# Side-chain swaps in a minibinder against a DUF5983 family protein

The target was a DUF5983 family protein from Enterobacterales.

Target sequence: MEKISGIVCSTAHFTIEDNERLSWLCDSDNGPKIDWIHNTGYGYLIQLNAYRYPSIAFREWGVSREFRWFIVTMMRREKLNIINFDKDAECIDGFAVFDW

Starting binder sequence: SKSIAERFLSAVREVSESGELREEAERMERLADRLAREAARNGGRVSGESLKDVLEQAESLVPPSFKRGDSVLDLLADAVRAQ

Backbone model:
């Protein structure tokens, strides 16, 4: 048995521009359809353990500095495999919050 | 011409002169030392995997509020792209 860990937190931790980027990454018609980022209809579920260098990938995709910082910090602090960004979830203290 | 390890170490030392983020700067300096030792053993070269490992770790050491540190990350990212 292998256990995985994840959190659910607000989509307010990324910008509207980040949302556009994530939408494009998941787009089966016009985007690369990255298989470790999933559009759930209410946000995005990201499998951080599916790729060896997720921080570098997000940098290369041009997501905001604050979003990148959120991801890398949660990866190291919480040793997470999954982050589920949900528009109805609560924000995590200590990180930027964007009203969009 | 300066190696990526020398340029990275120089950038980290410039950042650490401010006194901010001392623990993070010390950790980045240790990453630079690792690259320098690899370069010394390999004719001045470091592997693309070593650069990626260093950049991935460094991403968590430079908060967005510390703008001066972004130049350190950009230096590493450019080196990764050059691979």
């Amino acid at each position: 048995m292998e256990k995985i860990s994840g959190i659910v937190c607000s989509t307010a931790h990324f910008t509207i521009e980040d949302n556009e980027r994530l939408s494009w990454l998941c787009d089966s018609d016009n985007g690369p359809k990255i298989d470790w980022i999933h559009n759930t209809g209410y946000g995005y579920l990201i499998q951080l353990n599916a790729y060896r260098y997720p921080s570098i990938a997000f940098r290369e995709w041009g997501v905001s500095r604050e979003f990148r910082w959120f991801i890398v910090t949660m990866m190291r602090r919480e040793k997470l495999n999954i982050i589920n960004f949900d528009k109805d979830a609560e924000c995590i203290d200590g990180f930027a919050v964007f009203d969009w | 011409s300066k190696s990526i390890a020398e340029r990275f170490l120089s950038a980290v030392r410039e950042v650490s002169e401010s006194g901010e983020l001392r623990e993070e700067a010390e950790r980045m300096e240790r990453l630079a030392d690792r690259l320098a030792r690899e370069a010394a053993r390999n004719g001045g070269r470091v592997s693309g995997e070593s650069l990626k490992d260093v950049l991935e770790q460094a991403e968590s050491l430079v908060p967005p509020s510390f703008k001066r540190g972004d130049s350190v990350l950009d230096l590493l990212a450019d080196a990764v792209r050059a691979q």

All structures and binding changes described here are computational predictions, not experimental observations.

## Helix 3 and neighbouring positions

Variant 1 had phenylalanine in place of the binder's Leu55, which packed on target Ile56, and aspartate in place of Ser60, which lay against target Val72 and hydrogen-bonded to Arg76. It ranked lower than its parent, the starting sequence, and was discarded. The phenylalanine reached target Ser55 and Arg59, and the aspartate formed a salt bridge with target Arg77, but polar contacts elsewhere on helix 3 were lost. The added charge pair may not have repaid the cost of stripping water from a carboxylate beside a valine.

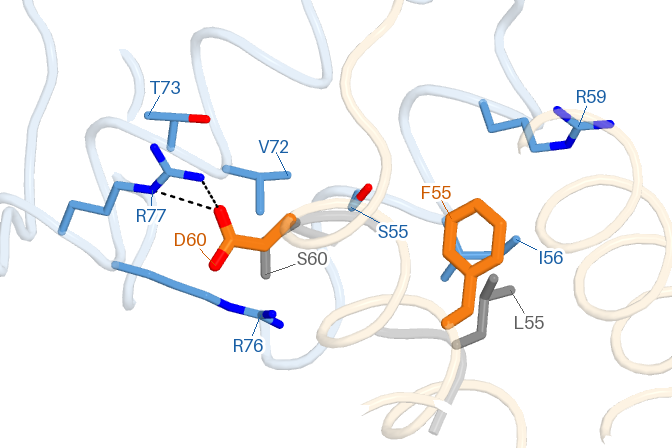
Phe55 and Asp60 near target Ile56, Arg59, Val72 and Arg77, with old side chains gray, new ones orange and target residues blue. Only one of the repeated predictions is pictured each time, with dashes for its possible hydrogen bonds; a bond that most other predictions lack is treated as absent in the text.

Variant 2 had alanine in place of Asp53, which paired with target Arg52 and hydrogen-bonded to Tyr53, and phenylalanine in place of Arg81, the partner of target Glu60. It underperformed badly in silico and was dropped. No reliable complex was obtained, so the loss of either salt bridge remained only a possible cause.

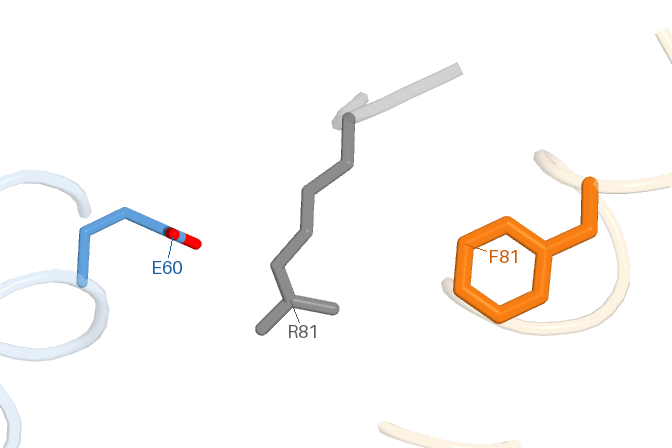
Phenylalanine in place of Arg81 near target Glu60, with the variant laid onto the parent's pose.

Variant 3 carried tyrosine in place of both Ser60, beside target Val72 and Arg76, and Val62, whose backbone hydrogen-bonded to target Arg65. The modelled interface improved, and this became the parent sequence. Tyr60 packed on target Val72, Thr73 and Arg76 and made a backbone hydrogen bond with Trp69, while Tyr62 kept the existing backbone bond. An aromatic ring plausibly covered this patch of the target's helix better than serine could, although neither swap was tested alone. The gain came even though binder Asp53 lost its salt bridge and hydrogen bond.

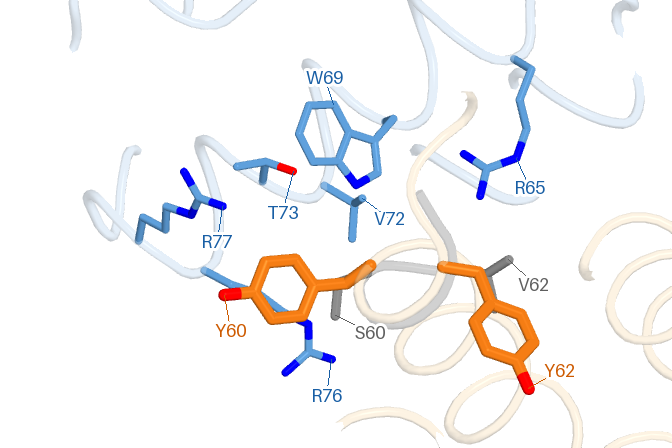
Tyr60 and Tyr62 with target Arg65, Trp69, Val72, Thr73 and Arg76.

In variant 4, glutamine in place of Glu56, which touched target Tyr53 and Val72 and hydrogen-bonded to Ser55, accompanied serine in place of Tyr60, which covered target Val72, Thr73 and Arg76. The pair was predicted to be deleterious and was not kept. Gln56 retained its packing and bonded to the backbone of target Arg52 and Ser55, whereas Ser60 no longer reached target Trp69 or Thr73. This was consistent with a role for the ring, though the lost negative charge may also have mattered.

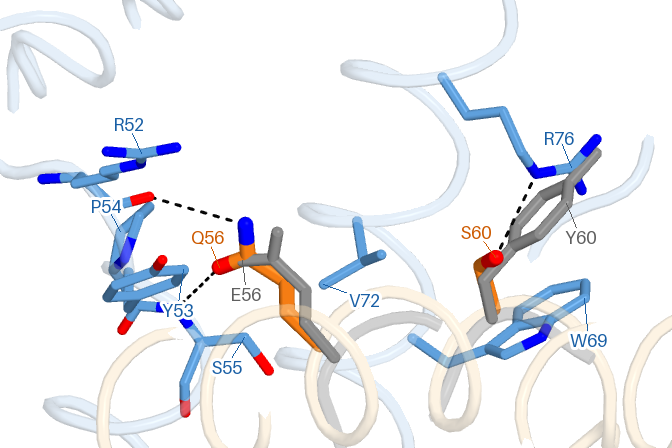
Gln56 and Ser60 with target Tyr53, Ser55, Trp69, Val72 and Arg76.

Variant 5 combined methionine in place of Glu56, the hydrogen-bond partner of target Ser55, with leucine in place of Pro63, which rested on target Trp69. It ranked far lower, leaving the parent unchanged. The model could not place it with confidence. Methionine is a poor partner for a hydroxyl group and leucine lacks proline's backbone restraint, so either might have been responsible.

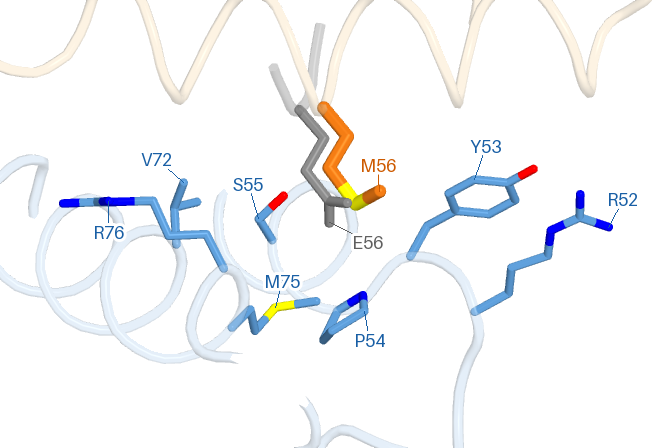
Methionine in place of Glu56 near target Tyr53, Ser55 and Val72.

Variant 6 had valine in place of Asp53, by then only grazing target Tyr53, and methionine in place of Tyr62, whose backbone bonded to target Arg65. It outperformed the parent sequence in silico and replaced it. Val53 packed on the target's Tyr53 ring, as binder Glu49 now did too. Met62 kept its backbone bond to target Arg65, and binder Pro63 and Phe66 gained similar bonds. A nonpolar side chain may have suited the ring better than an unpaired carboxylate, but the effects of the swaps could not be separated.

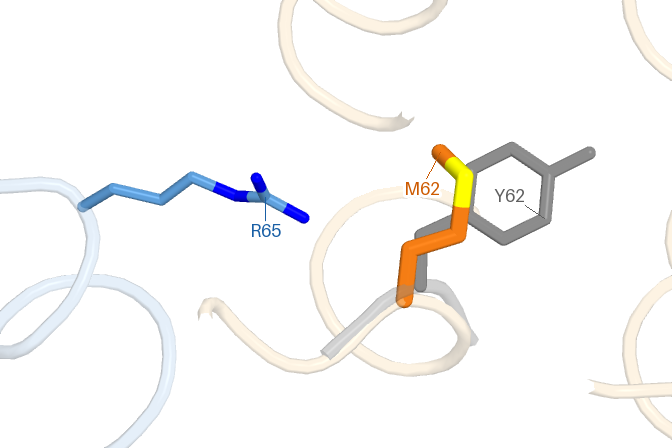
Methionine in place of Tyr62 beside target Arg65.

## The loop and the charged contacts

Variant 7 carried phenylalanine in place of Pro63, which touched target Trp69 and Arg65, and asparagine in place of Asp74, which formed a salt bridge with target Arg59. The modelled interface deteriorated sharply, and neither swap was retained. Phe63 reproduced the proline's contacts, while Asn74 held the arginine by a hydrogen bond alone. A weaker pairing or a looser loop could have explained the drop, even though binder Glu59 picked up a salt bridge to the same arginine.

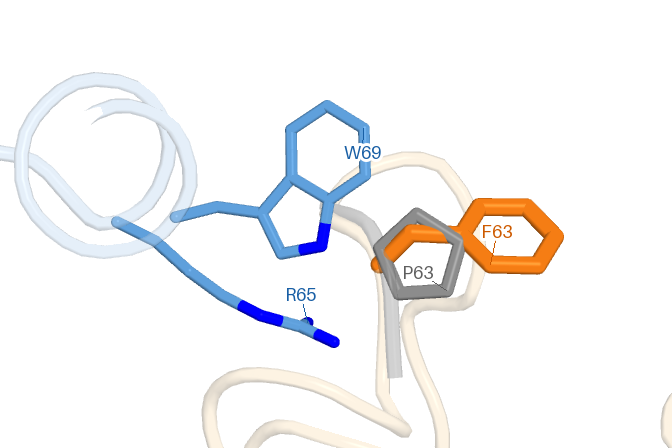
Phenylalanine in place of Pro63 with target Arg65 and Trp69.

Variant 8 had glutamine in place of Glu49, which paired with target Arg52 and bonded to Tyr53, and arginine in place of Glu59, which paired with target Arg68 and packed on Val72. Predicted to be strongly deleterious, it was rejected. Its binding mode was unresolved. Removing both acids and adding a positive charge near target Arg59 and Arg68 probably turned attraction into repulsion.

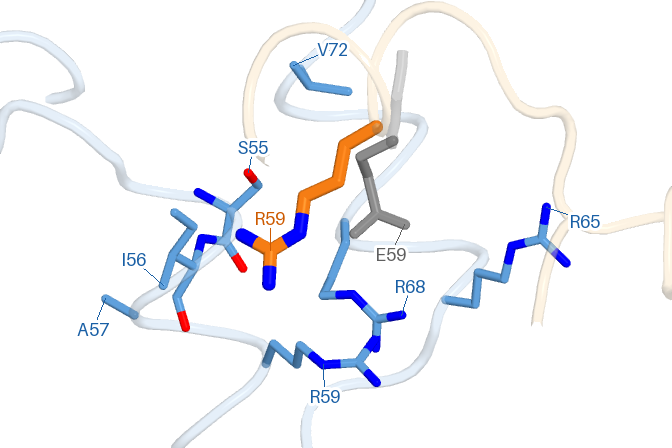
Arginine in place of Glu59 near target Arg59, Arg68 and Val72, superposed on the parent's pose.

In variant 9, proline in place of Leu73, which packed on target Arg65, came with asparagine in place of Asp74, the partner of target Arg59. This ranked far below the parent sequence, which stood. Pro73 left Arg65 and only brushed target Arg59, and Asn74 again made a hydrogen bond without a charge pair. Proline may also have distorted helix 4, since it cannot donate a backbone hydrogen bond.

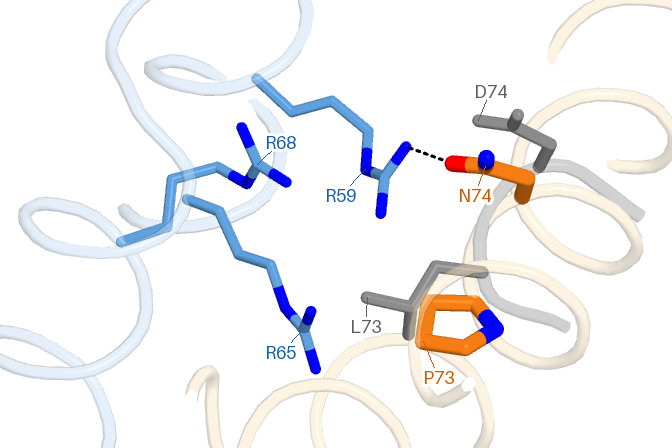
Pro73 and Asn74 near target Arg59, Arg65 and Arg68.

Variant 10 introduced glutamine in place of Glu59, which contacted target Arg68 and Val72, and leucine in place of Met62, whose backbone bonded to target Arg65. It underperformed in silico and was set aside. Leu62 preserved the backbone bond. Gln59 hydrogen-bonded to target Ser55 and Arg68 but gave up the salt bridge and the packing, suggesting that a neutral amide was an incomplete substitute for the acid.

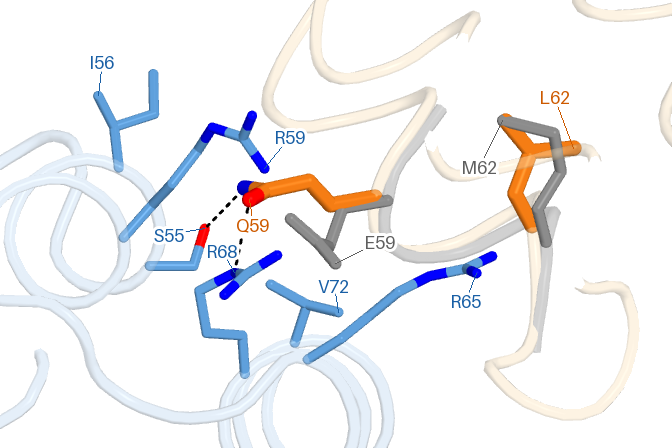
Gln59 and Leu62 with target Ser55, Arg65, Arg68 and Val72.

Variant 11 had aspartate in place of Glu49, the partner of target Arg52 and Tyr53, and arginine in place of Glu59, the partner of target Arg68. It ranked much lower and was not carried forward. As with variant 8, no dependable pose emerged. Keeping a negative charge at binder position 49 thus brought no rescue, which cast suspicion on the shared arginine, although aspartate's shorter reach may have contributed.

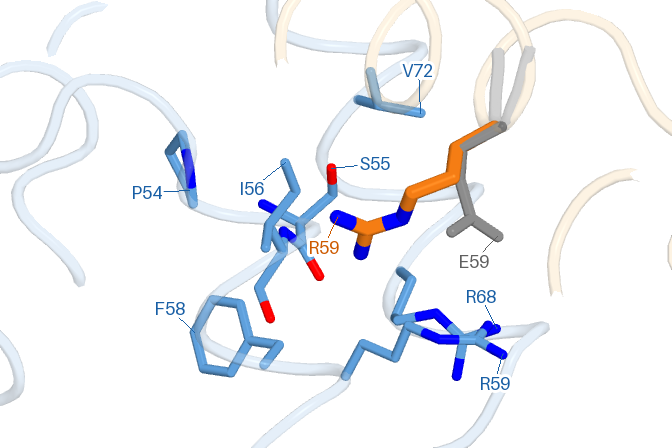
Arginine in place of Glu59 near target Ser55, Arg59 and Arg68, overlaid on the parent's pose.

Variant 12 had alanine in place of Leu55, which packed on target Ile56, and glutamate in place of Arg81, which paired with target Glu60 while lying near the like-charged Arg59. The modelled interface deteriorated, so the parent was kept. Ala55 still touched the isoleucine, presumably burying less of it. Glu81 made no lasting contact, perhaps because repulsion from target Glu60 offset any attraction to Arg59.

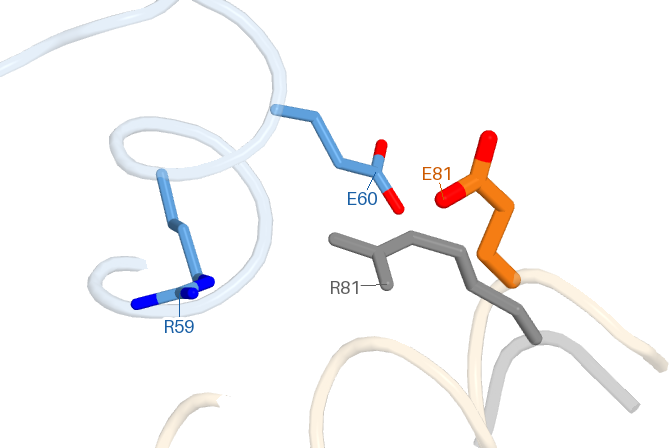
Glutamate in place of Arg81 near target Arg59 and Glu60.

## The tryptophan patch and the ends of the interface

Variant 13 placed lysine in place of Tyr60, which spanned target Trp69, Val72, Thr73 and Arg76, and aspartate in place of Phe66, whose backbone bonded to target Arg65. These swaps were predicted to be highly deleterious and were dropped. Both backbone bonds survived, but Lys60 lost target Thr73 and brought a positive charge toward Arg76 and Arg77. Removing the phenylalanine may also have weakened the binder's own packing.

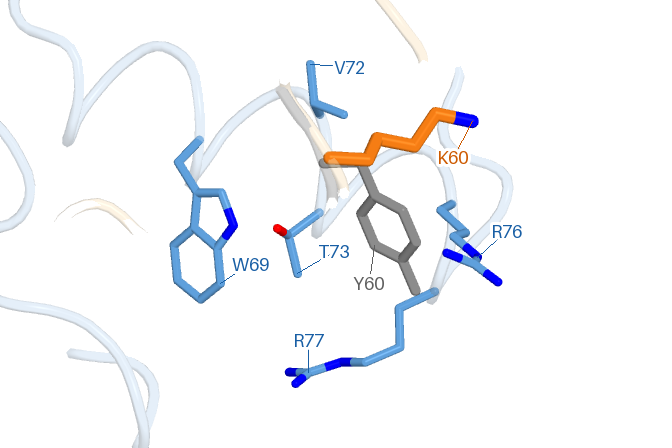
Lysine in place of Tyr60 with target Trp69, Val72, Thr73, Arg76 and Arg77.

Variant 14 had tryptophan in place of Pro63 and glutamine in place of Pro64; both prolines lay on target Trp69, and Pro64 also touched target Arg65 and Glu66. It fell far down the ranking and was discarded. The complex could not be modelled convincingly. The prolines probably both shaped the loop and offered compact nonpolar faces to the target's indole ring.

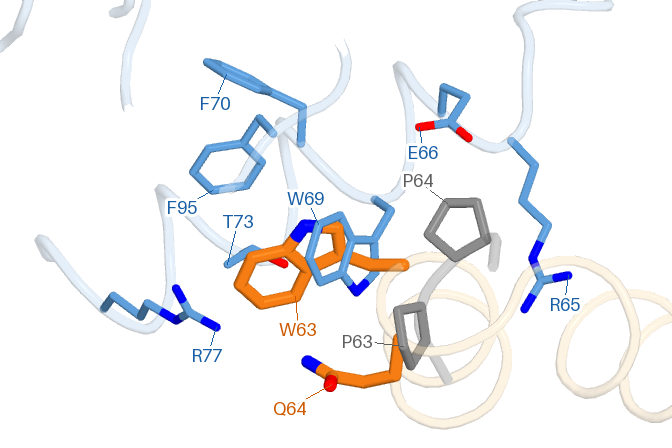
Trp63 and Gln64 near target Arg65, Glu66 and Trp69, with the variant laid onto the parent's pose.

In variant 15, glutamine in place of Glu49, which engaged target Arg52 and Tyr53, was paired with alanine in place of Gly69, which scarcely reached target Arg65. It underperformed by a wide margin in silico, and the parent remained. Gln49 kept the hydrogen bond to the tyrosine but lost the salt bridge and the packing, a plausible cause. Ala69 stayed peripheral, though it may have strained a backbone conformation suited to glycine.

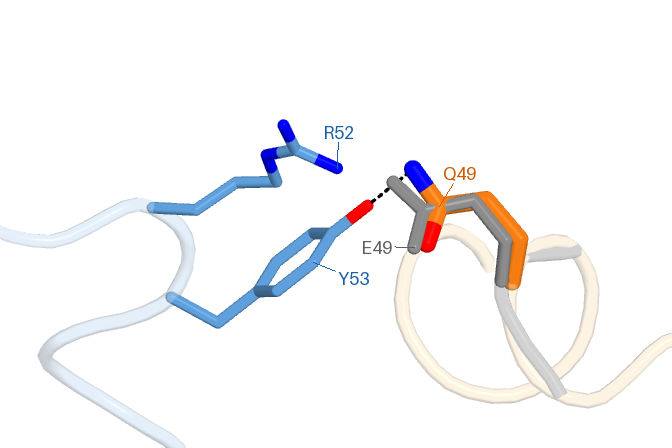
Glutamine in place of Glu49 with target Arg52 and Tyr53.

Variant 16 had glutamate in place of Lys52, which packed on target Tyr53 and Ile56, and arginine in place of Asp70, which paired with target Arg65. The modelled interface deteriorated markedly, and both swaps were abandoned. The binder shifted on the target: Glu52 reached target Arg76, Arg70 found no stable partner, and binder Val53 and Leu55 left target Tyr53 and Ile56. The reversed charges apparently favored a different, poorer placement.

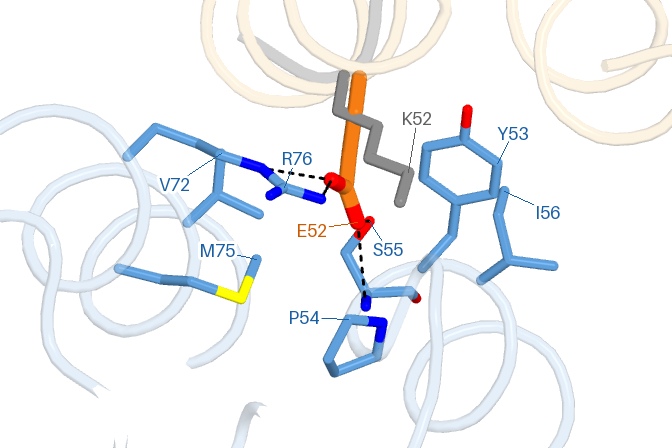
Glutamate in place of Lys52 near target Tyr53, Ser55, Val72 and Arg76, with the old binder laid onto the new pose.

Variant 17 had valine in place of Leu55, against target Ile56, and aspartate in place of Glu59, against target Arg68 and Val72. It ranked far lower and was not adopted. Val55 still met the isoleucine, and Asp59 kept the salt bridge but lost its packing. Side-chain length therefore seemed to matter along with charge, although both replacements also favor helices less than the originals.

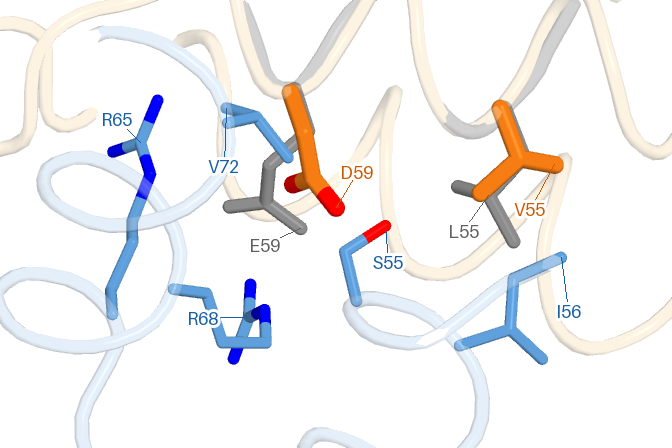
Val55 and Asp59 with target Ile56, Arg68 and Val72.

Variant 18 carried tryptophan in place of Phe66, whose backbone bonded to target Arg65, and methionine in place of Ala77, which packed on target Arg59. The combination was predicted to be strongly deleterious and was rejected. Trp66 kept the backbone bond, and Met77 extended to target Ile56 and Glu60. These contacts did not explain the outcome; crowding by either larger side chain was one possibility.

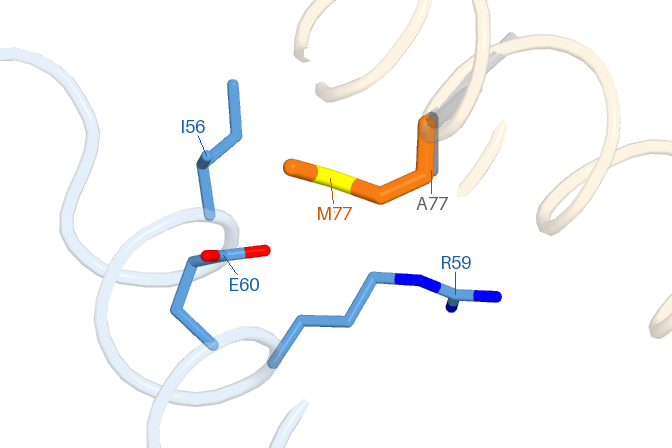
Methionine in place of Ala77 with target Ile56, Arg59 and Glu60.

## The interface as a whole

Variant 6 was the best design overall, ranking higher than the start with a confidently predicted interface. It had valine in place of Asp53, tyrosine in place of Ser60 and methionine in place of Val62.

Final binder sequence: SKSIAERFLSAVREVSESGELREEAERMERLADRLAREAARNGGRVSGESLKVVLEQAEYLMPPSFKRGDSVLDLLADAVRAQ

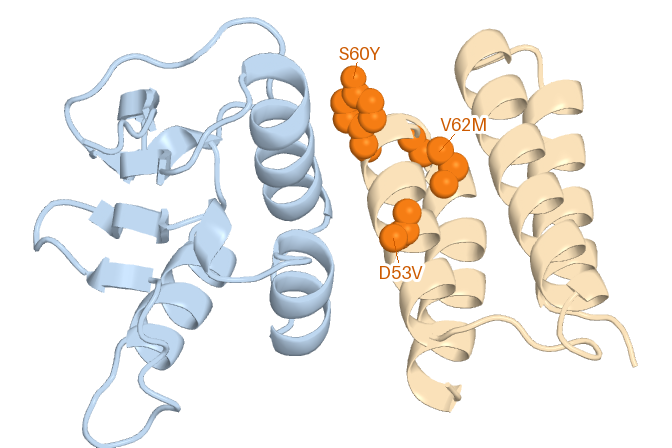
The final complex, with the target pale blue, the binder pale orange and side chains that differ from the start as orange spheres.

Because swaps were always made in pairs, preferences at single positions remained inferences. The predictions favored acids facing the target's arginines: binder Glu49 for Arg52, Glu59 for Arg68, Asp70 for Arg65 and Asp74 for Arg59. Binder Glu56 supplied a hydrogen bond to target Ser55, and binder Arg81 complemented target Glu60.

Among these charges, the predictions favored well-fitted packing: binder Tyr60 over target Val72, Thr73 and Arg76; binder Val53, Lys52 and Leu55 around target Tyr53 and Ile56; and binder Pro63 and Pro64 on target Trp69. Target Arg65 was held by binder Leu73 and by backbone bonds from the loop, including position 62, where every side chain tried preserved the bond.

The predictions disfavored variants that neutralized or shortened the paired acids, put positive charge at binder positions 59, 60 or 70, replaced the loop prolines or put proline into helix 4. Extra bulk at binder positions 55, 66 and 77 also appeared only in lower-ranked variants, even where it added contacts.